The target is a response regulator receiver domain protein from Gemella.

Target sequence: MKILLIDDHKLIKIGIKVLLEDDEKISVIDDCASKTEFLEKIKDNIYNLFICDISLPDGSGYDILEIIKEKKLDAKVIILSMHEDKSYIKKALRLGASGYVTKSTAHEEILQAIDKVIVKDEIYLNDKYATIFYELFKEDKEIELSEREKEVGRYIVEGYTLTDIGEKLFLSVKTVDTYKKRLMEKTNTKKRSELVEYLKNNLIL

Starting nanobody, numbered sequentially along the chain: QLQLVESGGGLVQAGGSMRLSCAASRNVGGYIMGWHRQAPGKQRELVAKIIVDLTEYADSVKGRFTISRDNTKNTVYLQMNSLKVEDTAVYYCAAVSLSGSLRYWGQGTQVTVSS

Backbone model:
Amino acid sequence: MKILLIDDHKLIKIGIKVLLEDDEKISVIDDCASKTEFLEKIKDNIYNLFICDISLPDGSGYDILEIIKEKKLDAKVIILSMHEDKSYIKKALRLGASGYVTKSTAHEEILQAIDKVIVKDEIYLNDKYATIFYELFKEDKEIELSEREKEVGRYIVEGYTLTDIGEKLFLSVKTVDTYKKRLMEKTNTKKRSELVEYLKNNLIL
Amino acid sequence: QLQLVESGGGLVQAGGSMRLSCAASRNVGGYIMGWHRQAPGKQRELVAKIIVDLTEYADSVKGRFTISRDNTKNTVYLQMNSLKVEDTAVYYCAAVSLSGSLRYWGQGTQVTVSS
Repeated sequence: MKILLIDDHKLIKIGIKVLLEDDEKISVIDDCASKTEFLEKIKDNIYNLFICDISLPDGSGYDILEIIKEKKLDAKVIILSMHEDKSYIKKALRLGASGYVTKSTAHEEILQAIDKVIVKDEIYLNDKYATIFYELFKEDKEIELSEREKEVGRYIVEGYTLTDIGEKLFLSVKTVDTYKKRLMEKTNTKKRSELVEYLKNNLIL
Repeated sequence: QLQLVESGGGLVQAGGSMRLSCAASRNVGGYIMGWHRQAPGKQRELVAKIIVDLTEYADSVKGRFTISRDNTKNTVYLQMNSLKVEDTAVYYCAAVSLSGSLRYWGQGTQVTVSS
């Protein structure tokens, strides 16, 4: 596998490389020190795993997580951070991190974290943070659409204009647009194409 | 892309038992796995969900249904005991990322409970 380390602290990157040097599954370990350098590295390289600090000189590890998701990269992310507060961990997981390791315990955990994330395709978290899974589990909710929102959503998926939808449902174009905006807000989408994809893939209509 | 395929549905007499299976196309250990159902004329509702060892059940099925998983087979199960006519529905398997932004659904399997 190919790994990219994203951290502006040289000693941390050296320490991680030493811990990983004897692992036969790892063919390449590259590193960079910033979000800008990360963007340059991924232009010419395909990585299986990113190990990323939250604090970067030109952004954050959260920005890296968002870029990886937006670009739909086929890679896992382990956050390696000094921050031990559950709010940092929870945010990383919400943004799609597959693991969270604190720098204070990285020497004990990083090999185990990589194995769980890459080999087992699971999420790695130290047992002392197990309650975070419980909190995210309880917070998981399906979005709920009104019957009008579902009706408008069905026509949007089928490609009808707002004017056509208004004629079919006996609603003004302004009212149809209001329902479309509510759908986008509830699905956290910004473009019609994103809304259509969301509605098709979630069986919500 | 994660694919989910349900099986095990069918016709069963009230008071009987049935086990549903959901086969995933790859490991799902990082997902909240769940069973939902939709009865005729009703909205789809959560039946049970699981991540790791954490489970949650709808009040209507507590004590009768058990969700479980076998990671070696990439399979999630719903054991349904003491079935009632009101359990009649299409049952859907779901896999949900921790952010909730990625949701994958199976095609559904019909469960019909006769009196």

All structures and binding effects described here are computed from modelled interfaces, not measured.

## Mutant 1: p.Leu54Val

The predicted effect of p.Leu54Val on affinity is beneficial, and this mutant becomes the current lead. In CDR2, valine meets the same aromatic patch as leucine: Phe133, Tyr134 and Phe137 on a target helix. The shorter side chain may let the binder settle differently, since CDR3 gains contacts with target Arg94, Leu95 and Tyr198, although binder Glu56 loses its salt bridge to target Lys138.

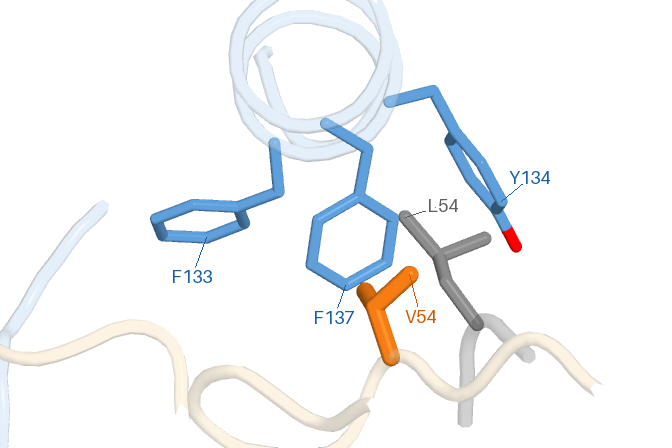
The p.Leu54Val edit, with the old side chain gray, the new one orange, and target Phe133, Tyr134 and Phe137 blue. Each close-up shows one of several predicted models, with close polar atoms joined by dashes; a bond that most other predictions lack is treated as absent in the text.

## Mutant 2: p.Glu56Tyr

In this binder, p.Glu56Tyr is not expected to alter binding appreciably, so glutamate stays. Either side chain at this CDR2 position rests against target Phe137, and the added ring finds no further partner.

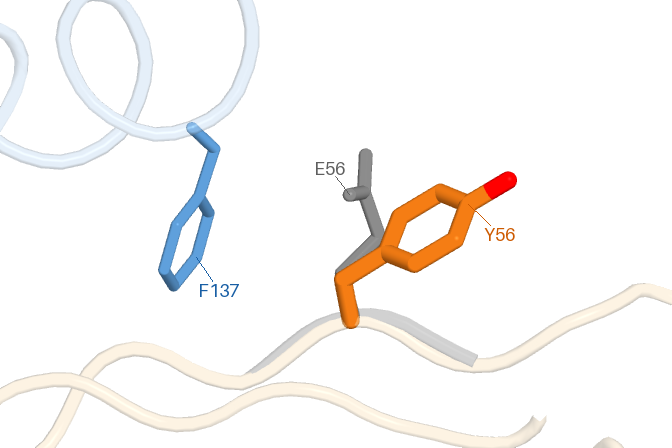
The p.Glu56Tyr edit beside target Phe137.

## Mutant 3: p.Val96Phe and p.Gly100Thr

With p.Val96Phe and p.Gly100Thr, the binder is predicted to outperform the current lead, and both CDR3 edits are kept. Binder Val96 touches target Asp140, whereas the larger phenylalanine also reaches Glu139. Binder Gly100 grazes target Lys69 and Arg94, while threonine makes no consistent contact. Broader packing by the ring is a plausible explanation, but the two effects cannot be separated.

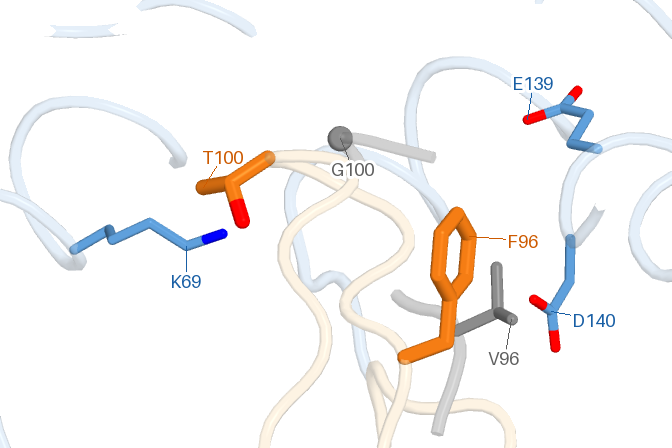
The p.Val96Phe and p.Gly100Thr edits with target Lys69, Glu139 and Asp140.

## Mutant 4: p.Thr55Tyr and p.Leu98Asp

If p.Thr55Tyr and p.Leu98Asp are applied, predicted binding falls sharply, and neither is retained. In the current lead, CDR2 Thr55 only brushes target Phe137, while CDR3 Leu98 lies against target Leu136. The mutant cannot be placed reliably. Replacing a hydrophobic contact with a charge may be costly, though the bulky tyrosine could also contribute.

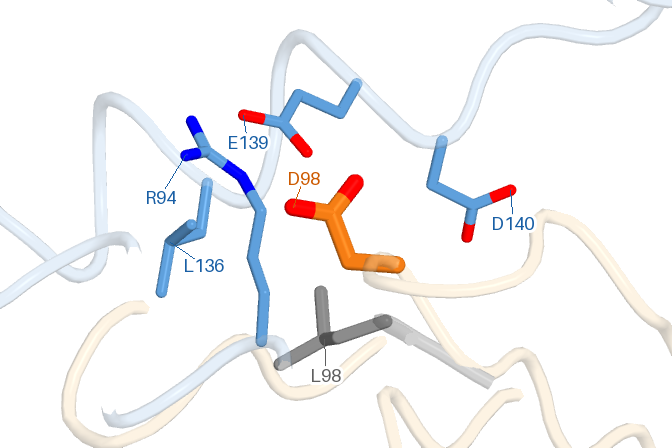
The p.Leu98Asp edit, overlaid on the earlier design's pose, with target Arg94, Leu136, Glu139 and Asp140.

## Mutant 5: p.Ile32Trp

In models of the complex, the p.Ile32Trp mutant binds far less favorably than the current lead and is dropped. CDR1 Ile32 sits against target Phe137 and Asp140, but tryptophan yields no dependable binding orientation. Its indole is probably too large for this space.

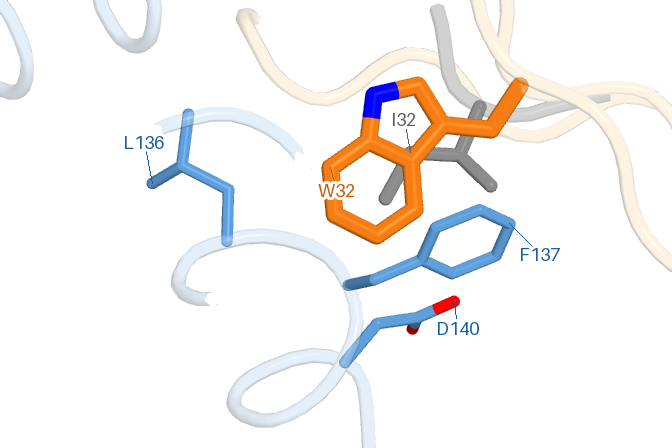
The p.Ile32Trp edit with target Leu136, Phe137 and Asp140.

## Mutant 6: p.Arg103Tyr

In the presence of p.Arg103Tyr, modelled binding appears enhanced, and the edit is carried forward. CDR3 Arg103 forms a salt bridge with target Asp140 and contacts Asn202. Tyrosine instead hydrogen-bonds to both the side chain and backbone of Asp140 and lies along the target loop from Asp140 to Glu142, while its own backbone bonds to target Tyr198. This fit, with new contacts from binder Gln1 to target Glu194, Glu197 and Tyr198, may outweigh the lost charge pair.

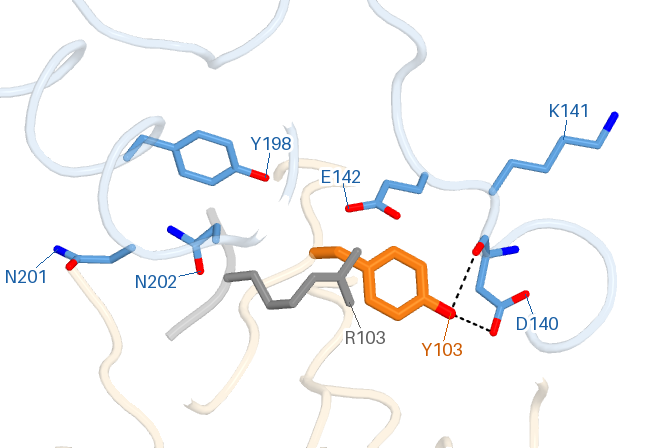
The p.Arg103Tyr edit with target Asp140, Lys141, Glu142, Tyr198 and Asn202.

## Mutant 7: p.Phe96Trp and p.Leu98Ala

The computed effect of p.Phe96Trp and p.Leu98Ala on affinity is strongly detrimental, so the current lead stands. The original CDR3 residues contact target Asp140 and Leu136, respectively, and the mutant has no well-defined position. Tryptophan may crowd the interface, alanine may leave a gap, or both.

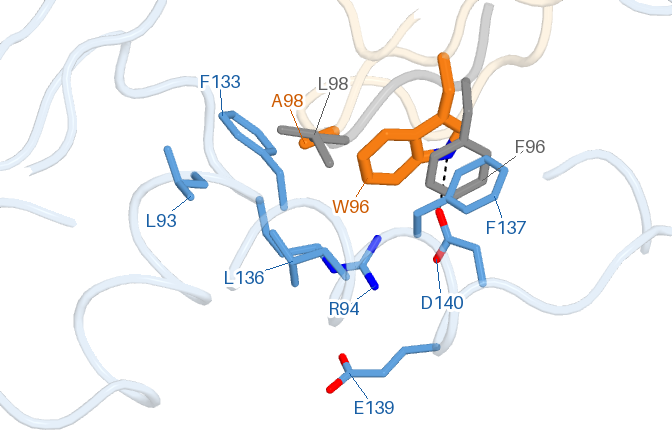
The p.Phe96Trp and p.Leu98Ala edits near target Arg94, Leu136, Phe137, Glu139 and Asp140.

## Mutant 8: p.Ser101Leu

In this binder, p.Ser101Leu greatly reduces predicted binding and is set aside. Both side chains at this CDR3 position merely skim target Lys141 and Ile143, so the local contacts do not explain the decline. Losses elsewhere include hydrogen bonds from binder Gln1 and Asn27 to target Tyr198 and Lys76, respectively.

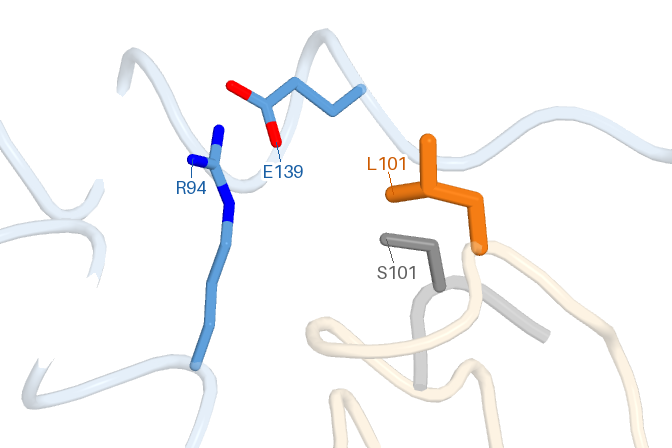
The p.Ser101Leu edit with target Arg94 and Glu139.

## Mutant 9: p.Lys49Ser and p.Phe96Leu

Carrying p.Lys49Ser and p.Phe96Leu, the binder is predicted to underperform the current lead by a wide margin, and both edits are discarded. In CDR2, serine still touches target Phe137 but loses lysine's hydrogen bond to that residue's backbone and its salt bridge to target Asp140. In CDR3, Leu96 keeps contact with Asp140 and adds target Leu136 and Phe137 as the binder shifts. The lost polar interactions are a likely cause, although neither edit is isolated.

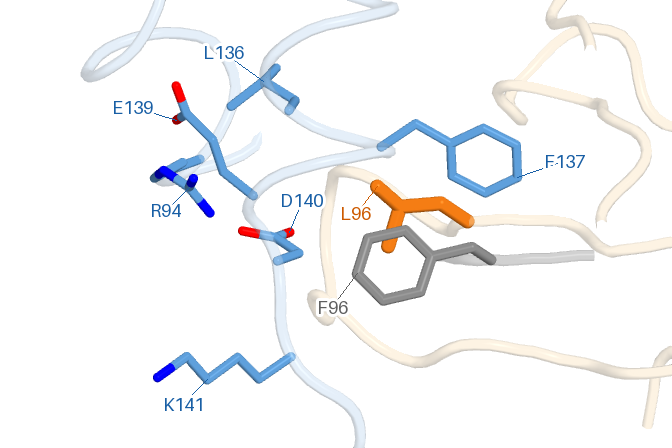
The p.Phe96Leu edit near target Leu136, Phe137, Glu139 and Asp140.

## Mutant 10: p.Lys49Asp

If p.Lys49Asp is introduced, binding is expected to drop steeply, so lysine is retained. No trustworthy arrangement of the complex emerges. The edit replaces a positive partner of target Asp140 with another carboxylate, presumably turning attraction into repulsion.

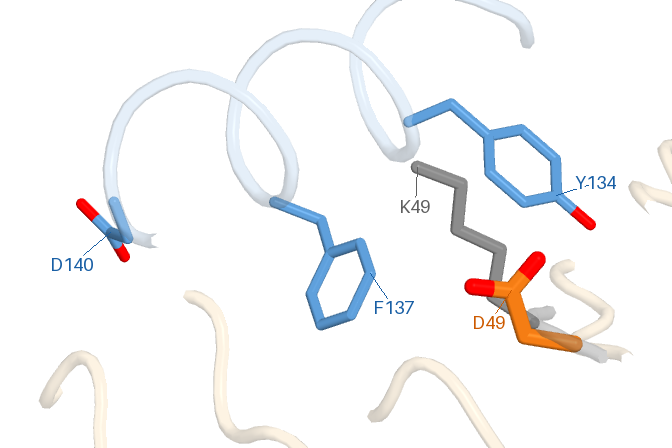
The p.Lys49Asp edit with target Tyr134, Phe137 and Asp140.

## Mutant 11: p.Ile51Tyr

In the modelled complex, the p.Ile51Tyr mutant binds more favorably than the current lead and replaces it. CDR2 Ile51 contacts target Phe133 and Phe137; tyrosine keeps both and adds Leu136. The broad ring probably covers this hydrophobic helix face more fully, offsetting losses such as the contact of binder Val52 with target Ile123.

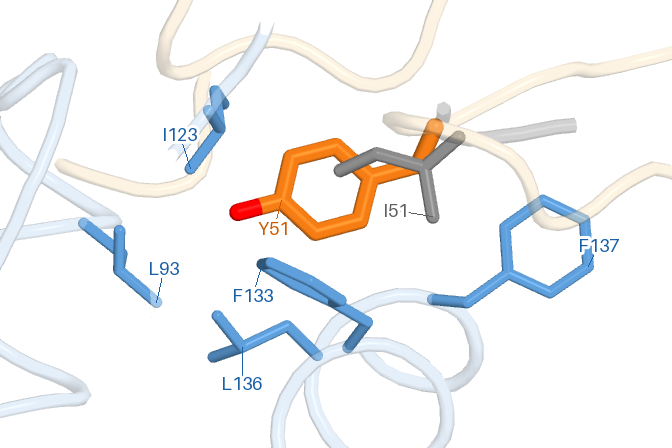
The p.Ile51Tyr edit with target Ile123, Phe133, Leu136 and Phe137.

## Mutant 12: p.Lys49Asn

With p.Lys49Asn present, predicted binding appears greatly diminished, and the edit is not adopted. Binder Lys49 lies against target Phe137 and pairs with Asp140, whereas the mutant's placement is uncertain. Because asparagine is neutral, losing lysine's charge and reach seems damaging even without repulsion.

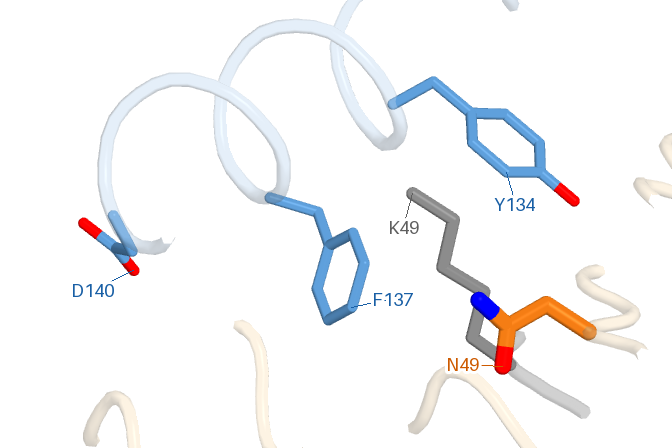
The p.Lys49Asn edit with target Tyr134, Phe137 and Asp140.

## Mutant 13: p.Leu98Tyr

The expected effect of p.Leu98Tyr on affinity is severely detrimental, so leucine stays. CDR3 Leu98 fits against target Arg94, Leu136 and Glu139. Tyrosine retains the first two and adds hydrogen bonds with target Lys69 and Leu136, but the binder moves, and its Gln1 loses target Glu194, Glu197 and Tyr198. Accommodating the ring seems to compromise the wider fit.

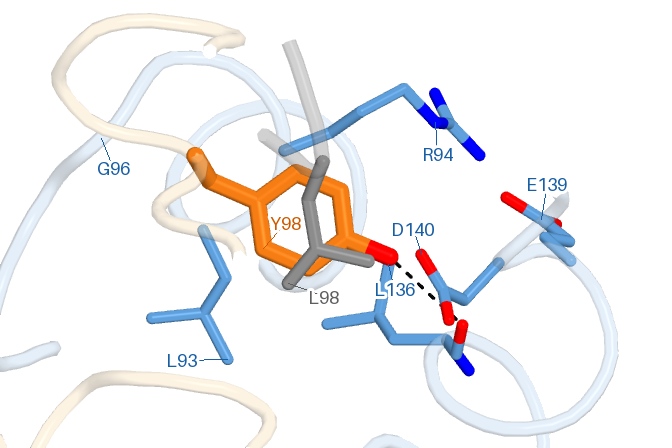
The p.Leu98Tyr edit near target Arg94, Leu136 and Glu139.

## Mutant 14: p.Thr55Ile and p.Ser101Asn

Together, p.Thr55Ile and p.Ser101Asn boost predicted binding, and both enter the current lead. Before and after, CDR2 position 55 hardly reaches target Phe137, and CDR3 position 101 only grazes target Lys141 and Ile143. Binder Val52 regains target Ile123, suggesting an indirect effect that cannot be assigned to either edit.

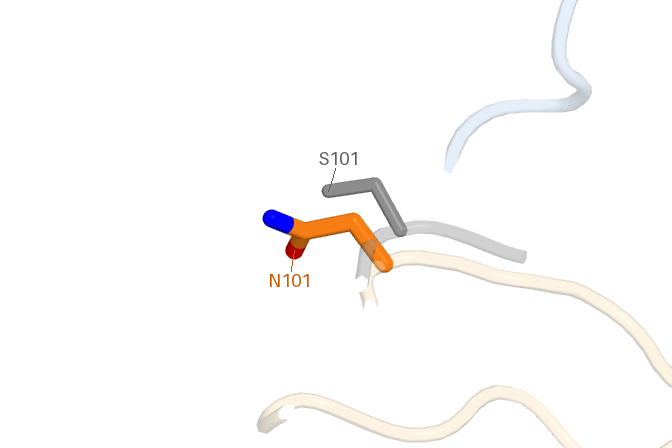
The p.Ser101Asn edit, with no target residue close enough to be drawn.

## Mutant 15: p.Gly29Tyr and p.Tyr104Trp

With p.Gly29Tyr and p.Tyr104Trp, the binder is predicted to perform much like the current lead, which is retained. CDR1 Gly29 scarcely meets target Ile123, whereas tyrosine hydrogen-bonds to target Lys76 and Asp121 and contacts Gly96 and Ile123. At CDR3 position 104, either ring rests on target Tyr198. Hydrogen bonds lost by binder Gln1 and Asn71 may cancel the gains.

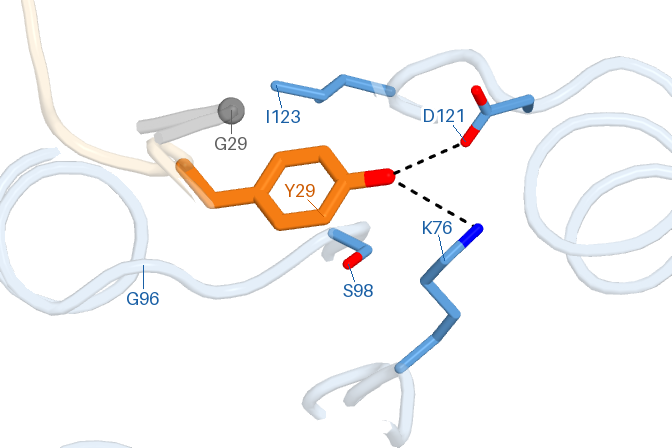
The p.Gly29Tyr edit, with the old binder overlaid on the new pose, near target Lys76, Gly96, Asp121 and Ile123.

## What the predictions favor

Mutant 14 is the best design overall and is predicted to bind far better than the start. It carries p.Ile51Tyr, p.Leu54Val, p.Thr55Ile, p.Val96Phe, p.Gly100Thr, p.Ser101Asn and p.Arg103Tyr.

Final sequence: QLQLVESGGGLVQAGGSMRLSCAASRNVGGYIMGWHRQAPGKQRELVAKIYVDVIEYADSVKGRFTISRDNTKNTVYLQMNSLKVEDTAVYYCAAFSLSTNLYYWGQGTQVTVSS

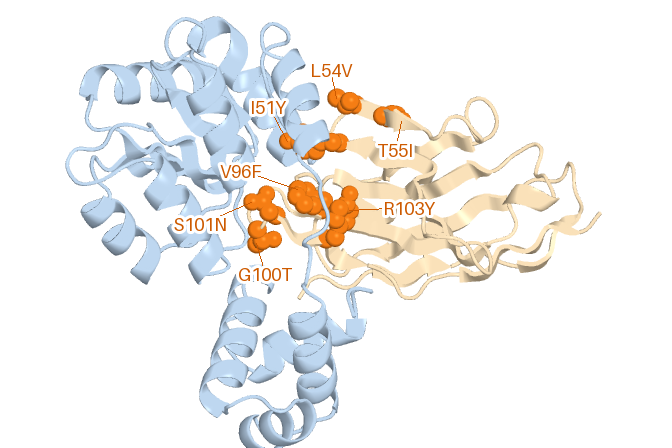
The final complex, with the target pale blue, the binder pale orange and side chains that differ from the start as orange spheres.

The predictions favor a binder that covers the target's hydrophobic helix face from Phe133 to Phe137 and supplies polar partners for neighboring Asp140. On the helix, this means an aromatic ring at binder position 51, a compact valine at 54, and medium-sized aliphatic residues at 32 and 98. Target Asp140 is best served by the binder's long, positive Lys49 and hydrogen-bonding Tyr103. Binder Phe96 packs alongside, though it is supported only as part of a pair, as are Ile55, Thr100 and Asn101.

The predictions disfavor short neutral or acidic replacements for binder Lys49, tryptophan at 32, tyrosine at 98 and leucine at 101; every mutant that replaces Leu98 fares much worse. Added bulk appears useful where it extends existing packing without displacing the rest of the binder.